A minibinder against a Pseudomonadota transmembrane protein

The target is a transmembrane protein from Pseudomonadota, and this sequence may represent one domain of it: MSGITPQLADSIYSWSHTFLVIGAVLALVGTMGAYWSGGIREKFADERIALNEVETARAKRDAAEANLAQLKLKAELAWRVVTPPQAEVLMTDLRGTGMEVWLTFVGQDPESSHYRAYLNTALMMSGIRTHFFSGYASAVGLQLRGGTDIERNLIISAFSKAQIPLMTSDERSQFGESVVEIIVGSKPPPQLN

The starting binder has 63 residues: SEEAEEKVFAAAVALTEAYEASSDNYEEDPENGNSPFTYDDDEEWKKLREAALKIWESFKKNL

Computed backbone of the complex, before any changes:
Amino acid sequence: MSGITPQLADSIYSWSHTFLVIGAVLALVGTMGAYWSGGIREKFADERIALNEVETARAKRDAAEANLAQLKLKAELAWRVVTPPQAEVLMTDLRGTGMEVWLTFVGQDPESSHYRAYLNTALMMSGIRTHFFSGYASAVGLQLRGGTDIERNLIISAFSKAQIPLMTSDERSQFGESVVEIIVGSKPPPQLN
Amino acid sequence: SEEAEEKVFAAAVALTEAYEASSDNYEEDPENGNSPFTYDDDEEWKKLREAALKIWESFKKNL
């Protein structure tokens, strides 16, 4: 008997993530507490305390580096979102343009649908009339098709300022040559350097 | 805080998703996509946009 629904699985994942963060904080506090609870900083023990302070500083640095590496890995694996600074840039650059944009996505890819929703909200708040269609079985990355030269340049400039990667081409939108389409393809694989 | 801003924007995204899910114009077909979704009524579009902005701006006022 499978007792886990998708909603229950999402709730377990969210609480598990919260417990992991709390556990990491408690482990750091416990590590520091172990150093201090076992030692009293007395003057005659200053030489041993100085060595402990060097080792404690090294451990703090190592823990900070491990946390940073974990955060970087989470960011590489995380679903794409439009961050608030990115949304502010899009709103500032695209306000008043009066554009109409189709946001298409990969229907079998929940991540692209999720990112489409973030892009849609940012563009709608900018005053852009958006439409969407899950009309692709496969596509990779954000791709711009169609639109007038003015519309294309506005979008290219705004996305560049927001540091949102956008591939451009001379290909027609599936909705017509003058119709602006942003294809929300699947998340590109991480690049190796 | 940056985390608080992200949650407020995510709330605005959730509002737009809820509106989209309640629309008769949207059908789910994971293989081919369905009927295109568009906001048929300018007034509904304006109301949704204003609601999303209100969520976002309420956060800025509480900073």

The target's site combines a largely nonpolar helical surface, including Pro84, Ala87, Tyr118, Met124 and Met125, with a strand running from Arg129 to Phe133. The binder meets it with two helices and their connecting loop. All structures and binding outcomes here come from prediction, and none has been measured. Each design is built from and compared with the best so far, called the working design.

The first design changes the binder's threonine 16 to valine, and the modelled interaction gets stronger. This first-helix residue trades a hydrogen bond to the target's Thr121 for contact with Met124, which binder Tyr39 now also meets. Valine resembles threonine in shape but has no hydroxyl, so it probably suits the methionine better. Val16 enters the working design.

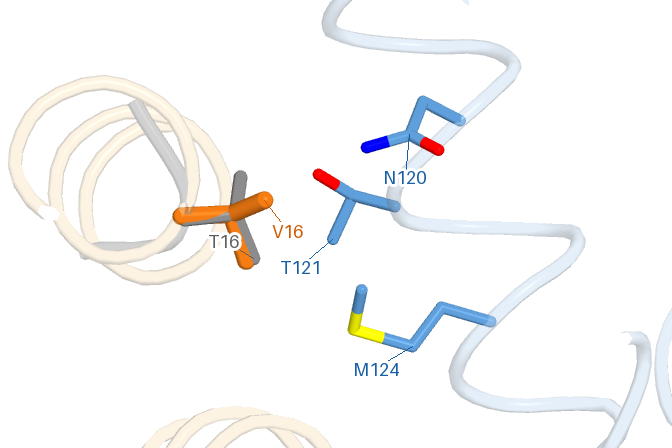
Threonine 16 to valine, with the old side chain gray, the new one orange, and target Asn120, Thr121 and Met124 blue. Dashes in these pictures mark polar contacts in a single prediction; the discussion ignores those that don't recur across predictions.

Changing phenylalanine 37 to valine makes predicted binding much weaker. This loop residue keeps its backbone hydrogen bond to the target's Phe132 but no longer rests against that residue, and the binder shifts. Backbone pairing apparently needs support from a side chain that valine is too small to supply.

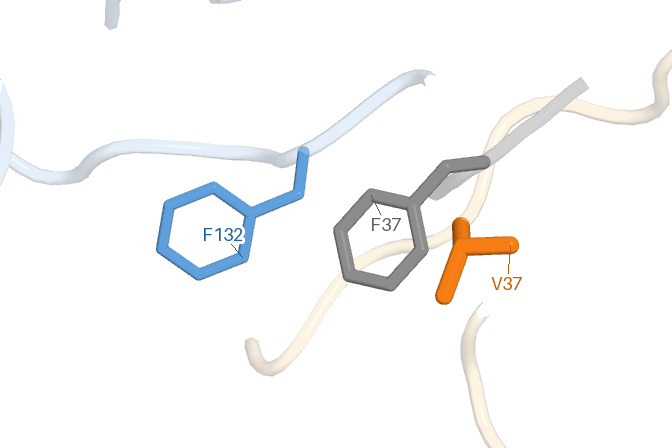
Phenylalanine 37 to valine, beside target Phe132.

With tyrosine 26 to isoleucine and tryptophan 56 to leucine, predicted affinity falls sharply. Loop position 26 loses the target's Phe132, while position 56, in the second helix, keeps Met125 but loses Pro84 and Glu88. Binder Ala52 also leaves Met125. Either missing aromatic side chain could be responsible.

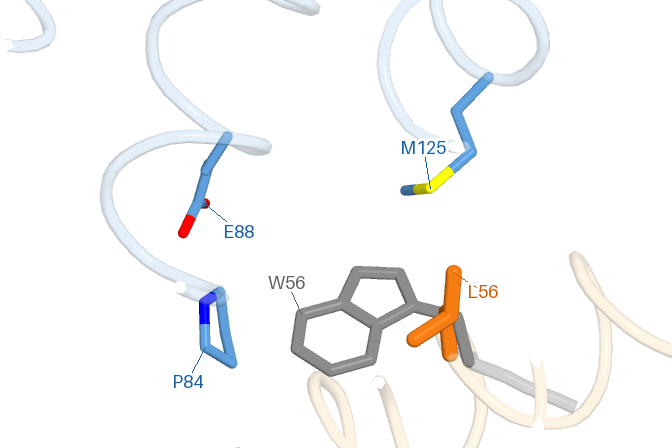
Tryptophan 56 to leucine, with target Pro84, Glu88 and Met125.

Combining glutamate 5 to lysine, serine 35 to asparagine and alanine 52 to leucine is predicted to be very harmful. Lys5 gains a salt bridge to the target's Glu88 and Asn35 stays peripheral, but Leu52 only grazes target Met125, where alanine sat snugly. The binder shifts, rearranging its salt bridges and separating its Tyr39 from target Met124. Crowding at position 52 is one possible cause.

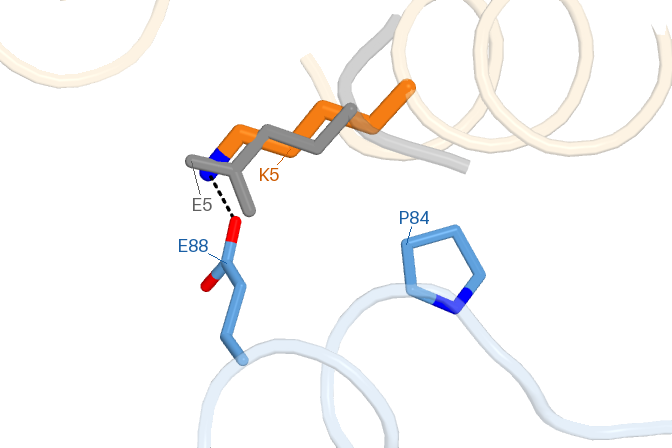
Glutamate 5 to lysine near target Pro84 and Glu88, with the old binder laid onto the new pose.

The next design changes alanine 14 to aspartate and tryptophan 56 to phenylalanine, and predicted affinity rises. Position 14 has no lasting target contact in either form. Phe56 retains the target's Pro84, Glu88 and Met125 and adds Ala87, suggesting a good fit for the smaller ring, although the two effects cannot be separated. Both substitutions are carried forward.

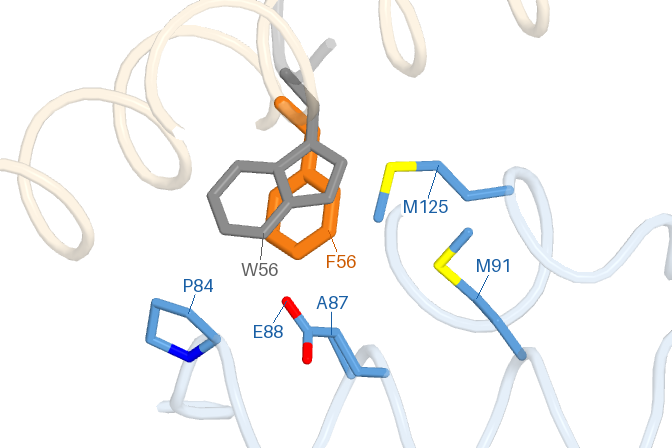
Tryptophan 56 to phenylalanine, among target Pro84, Ala87, Glu88, Met91 and Met125.

Serine 35 to alanine is predicted to be harmless, with no clear gain. The serine only brushes the target from Phe132 to Ser134, and alanine brushes Phe133, so the hydroxyl seems to contribute little. The working design keeps serine.

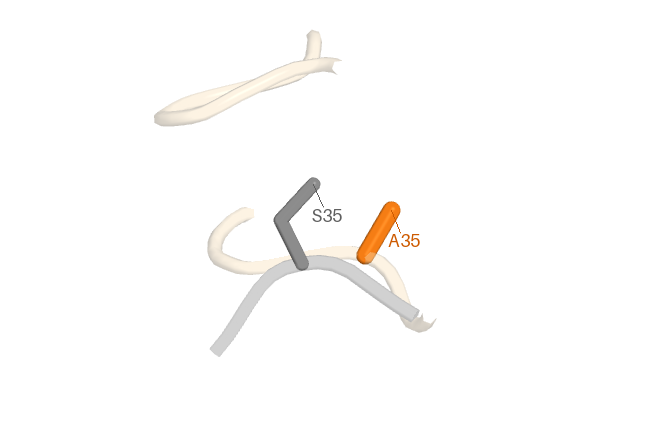
Serine 35 to alanine, with the old binder laid onto the new pose and no target residue near enough to draw.

When proline 30 to glutamate accompanies tryptophan 45 to phenylalanine and phenylalanine 56 to tyrosine, the modelled interaction gets weaker. Position 30 stays off the interface. Phe45 exchanges the target's Gly127 for Ile128, and Tyr56 gains a hydrogen bond to Glu88 while losing Ala87. Binder Thr38 also loses its hydrogen bond to target His131. No single cause stands out, and the working design is unchanged.

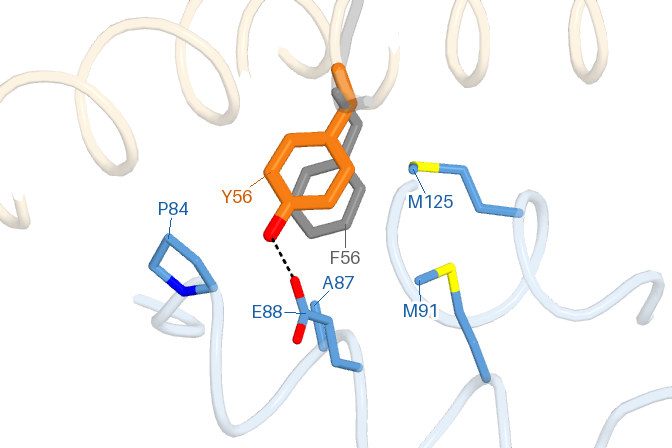
Phenylalanine 56 to tyrosine, among target Pro84, Ala87, Glu88, Met91 and Met125.

Phenylalanine 9 to methionine, proline 30 to threonine and phenylalanine 37 to leucine together weaken predicted binding. Met9 keeps most of the ring's neighbours, and Thr30 remains clear of the target. Leu37, however, loses both side-chain contact and backbone pairing with target Phe132, and the binder moves. Given the earlier valine result, position 37 is a likely contributor.

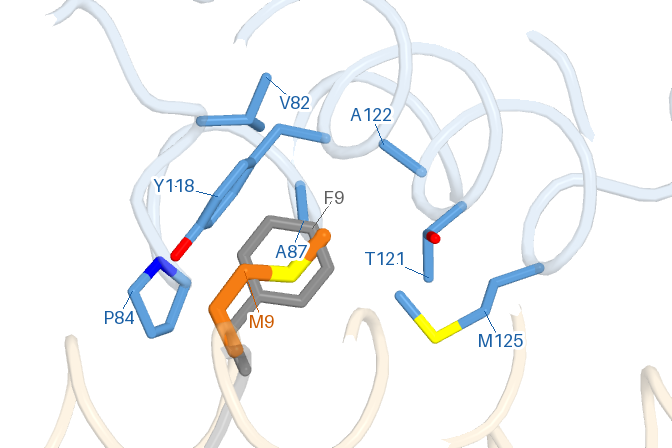
Phenylalanine 9 to methionine near target Val82, Tyr118, Thr121 and Met125, with the old binder laid onto the new pose.

After glutamate 17 to isoleucine, glutamate 20 to arginine and glutamate 31 to leucine, predicted affinity falls steeply. The binder can no longer be placed reliably, so its new contacts are unknown. Previously, Glu31 was free of the target, Glu17 touched target Ala117, and Glu20 formed a salt bridge to Arg116 and a hydrogen bond to Asn120. Putting a positive charge opposite Arg116 plausibly turns attraction into repulsion.

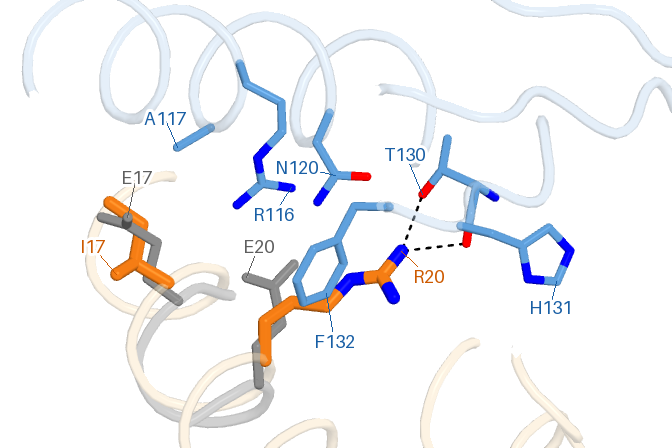
Glutamate 20 to arginine and glutamate 17 to isoleucine, with target Arg116, Ala117, Asn120 and Phe132.

A design with glycine 33 to glutamate, phenylalanine 37 to tyrosine and arginine 49 to methionine has much weaker predicted binding. Tyr37 preserves the contacts with target Phe132, but Met49 cannot make the arginine's hydrogen bonds to the backbone of target Met124 and Met125. In the loop, Glu33 skims target Ser134, while binder Asn34 loses its hydrogen bond there and Pro36 leaves target Trp102. Either region could account for the decline.

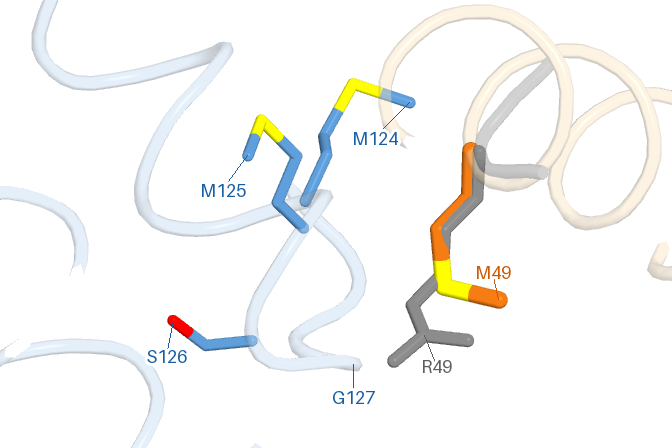
Arginine 49 to methionine, beside target Met124, Met125, Ser126 and Gly127.

Pairing glutamate 5 to leucine with tryptophan 45 to tyrosine is predicted to be very harmful. In the working design, Glu5 lies against the target's Pro84, and Trp45 spans Met124, Gly127 and Arg129. The variant has no dependable bound arrangement, so its contacts cannot explain the result.

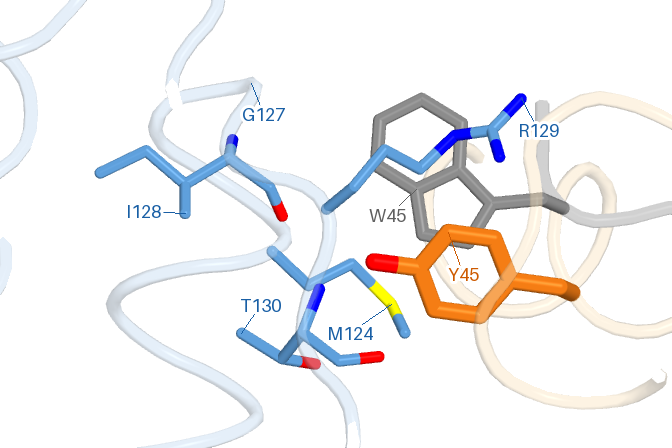
Tryptophan 45 to tyrosine near target Met124, Gly127 and Arg129, with the variant laid onto the earlier pose.

With tryptophan 45 to tyrosine alone, predicted binding is weaker, though less severely. Tyrosine keeps the target's Met124 and Arg129 and adds a hydrogen bond to the Ile128 backbone, but loses Gly127. The broad indole of tryptophan probably covers this junction of helix and strand better than a single ring.

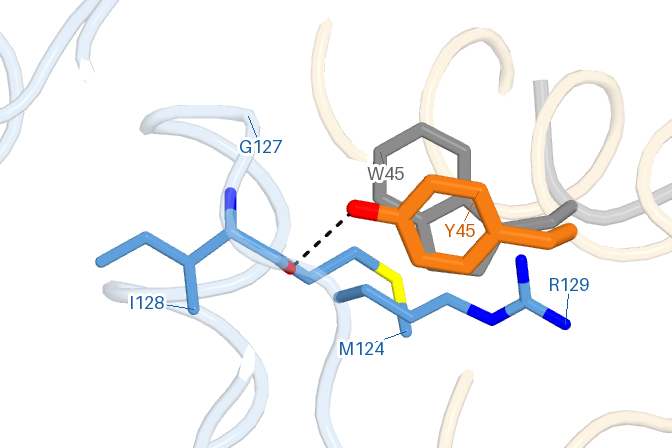
Tryptophan 45 to tyrosine, with target Met124, Gly127, Ile128 and Arg129.

Changing phenylalanine 9 to tryptophan, asparagine 34 to arginine and leucine 53 to valine makes the modelled interaction far weaker. Trp9 keeps the old contacts, adding target Pro84 and a hydrogen bond to the Val82 backbone. Arg34 holds target Ser134 only through a backbone hydrogen bond, and Val53 still meets Met125. These contacts do not explain so large a loss.

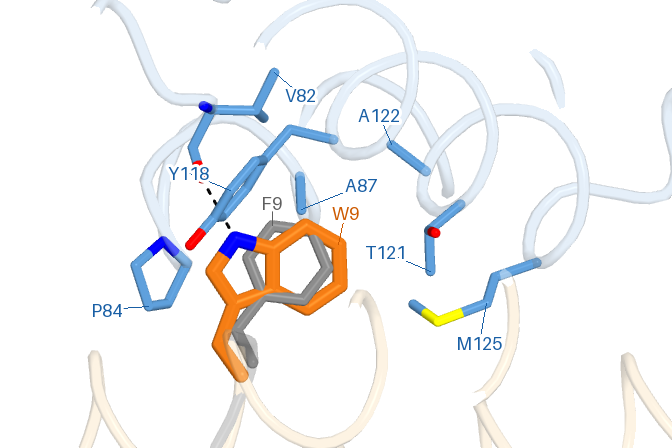
Phenylalanine 9 to tryptophan near target Val82, Pro84, Tyr118 and Met125, with the old binder laid onto the new pose.

Valine 16 to threonine, proline 36 to lysine and phenylalanine 56 to tryptophan leave predicted affinity about level. Thr16 regains its hydrogen bond to target Thr121, Lys36 keeps the proline's contacts with Trp102 and Phe133, and Trp56 loses Ala87. New hydrogen bonds between binder Ser35 and target Ser134 may offset losses elsewhere. None of these substitutions is kept.

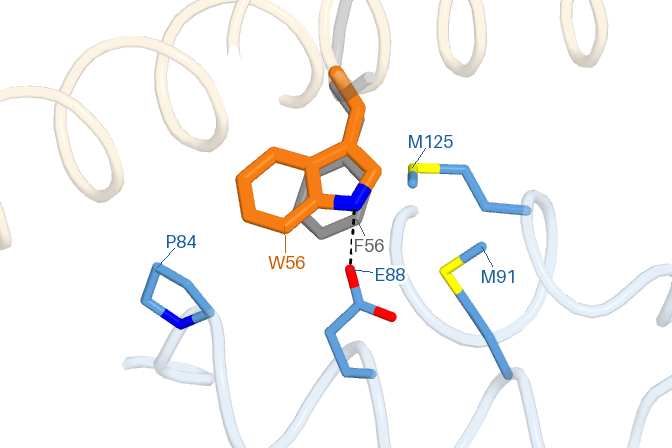
Phenylalanine 56 to tryptophan near target Pro84, Glu88, Met91 and Met125, with the old binder laid onto the new pose.

With alanine 12 to isoleucine, threonine 38 to serine and tryptophan 45 to phenylalanine, predicted affinity falls. Ile12 remains marginal, Ser38 keeps the hydrogen bond to target His131, and Phe45 retains the tryptophan's neighbours and adds Ile128. However, binder Tyr39 leaves target Met124, and Asn34 loses its bond to Ser134. The result fits a preference for tryptophan at 45 without isolating it.

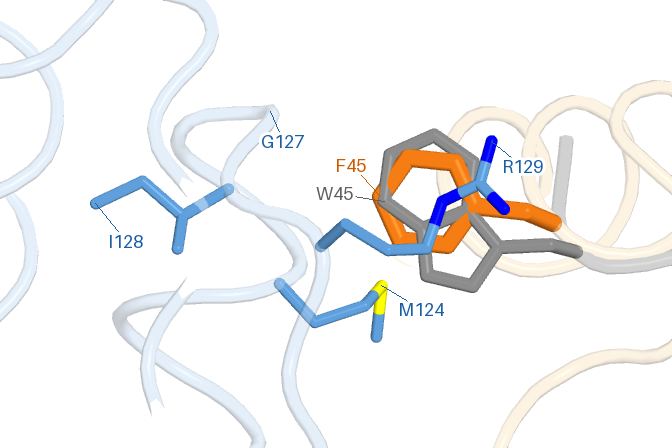
Tryptophan 45 to phenylalanine, with target Met124, Gly127, Ile128 and Arg129.

Combining glutamate 6 to methionine, asparagine 34 to serine and serine 35 to alanine makes predicted binding stronger. Where glutamate met only the target's Pro84, Met6 also reaches Val81 and Tyr118. Ser34 lies against target Phe132 and pairs backbones with Ser134, which also bonds to the backbone of binder Asn32 and Gly33. Ala35 stays peripheral and was neutral alone, so added nonpolar burial and closer loop pairing are the likelier causes. All three join the working design.

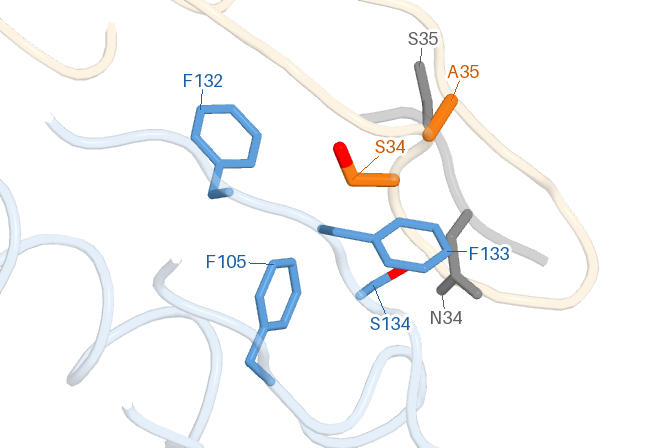
Asparagine 34 to serine and serine 35 to alanine near target Phe132, Phe133 and Ser134, with the old binder laid onto the new pose.

Proline 36 to glutamate with alanine 51 to glutamate is predicted to make little difference. Glu36 keeps the target's Trp102 but loses Phe133, and position 51 stays out of contact. The loop's hydrogen bonds rearrange and binder Glu17 gains a salt bridge to target Arg116, so gains and losses may cancel. The working design stands.

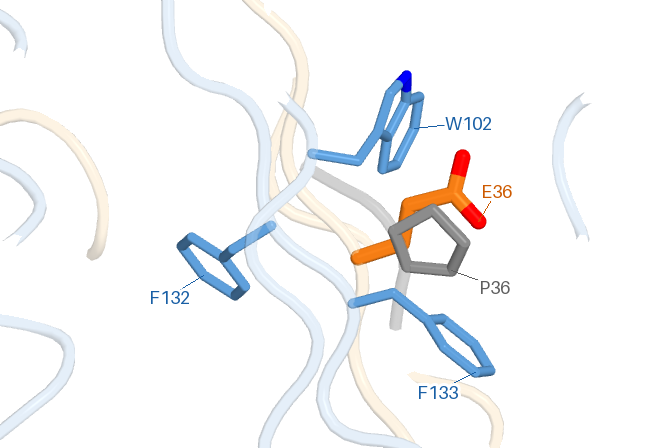
Proline 36 to glutamate, beside target Trp102, Phe132 and Phe133.

When glutamate 5 to leucine comes with lysine 7 to alanine, the modelled interaction gets weaker. Leu5 still touches the target's Pro84 and removes a like charge near Glu88, while position 7 has no stable contact either way. Binder Phe9 trades target Pro84 for Ala122, Phe56 loses Ala87, and Gly33 loses Ser134, hinting at poorer seating. Neither substitution is kept.

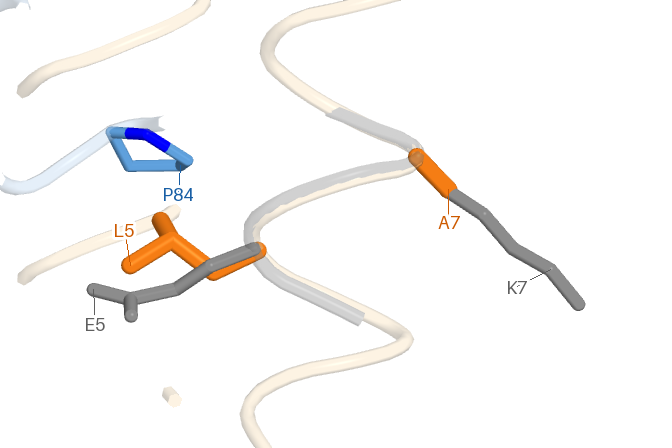
Glutamate 5 to leucine and lysine 7 to alanine with target Pro84, the old binder laid onto the new pose.

The best design overall carries Met6, Asp14, Val16, Ser34, Ala35 and Phe56. Its interface is confidently modelled, and its predicted binding is much stronger than that of the starting binder. Its sequence is: SEEAEMKVFAAAVDLVEAYEASSDNYEEDPENGSAPFTYDDDEEWKKLREAALKIFESFKKNL

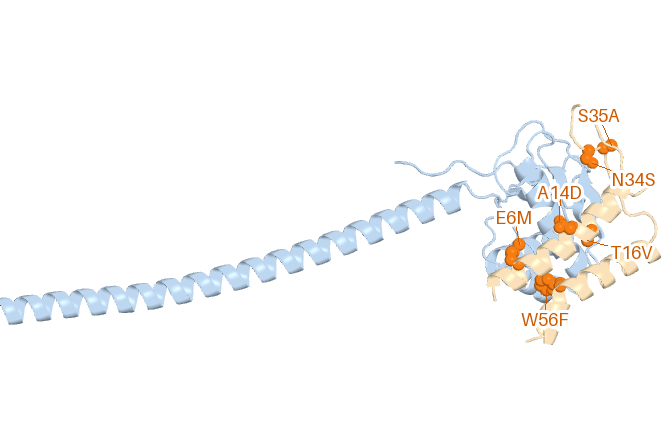
The final complex, with the target pale blue, the binder pale orange, and side chains that differ from the start as orange spheres.

Against this target, the predictions favor nonpolar cover for the helical surface and backbone pairing along the strand. The clearest preferences, each isolated by a single substitution, are binder Val16 against target Met124, Phe37 against Phe132, and Trp45 across Met124, Gly127 and Arg129. Grouped substitutions also suggest methionine at binder position 6, phenylalanine at 9 and 56, tyrosine at 26, and small residues at 34 and 52. The polar anchors that appear worth keeping are binder Glu20, facing target Arg116, and Arg49, bonded to the backbone of target Met124 and Met125.

The predictions argue against aliphatic replacements for the interface aromatics and against a smaller ring at 45. Less certainly, they disfavor reversing the charge at 20, enlarging 9 or 52, and replacing Glu5. An added hydrogen bond or salt bridge is a poor guide by itself, since several designs gain one while their predicted affinity falls.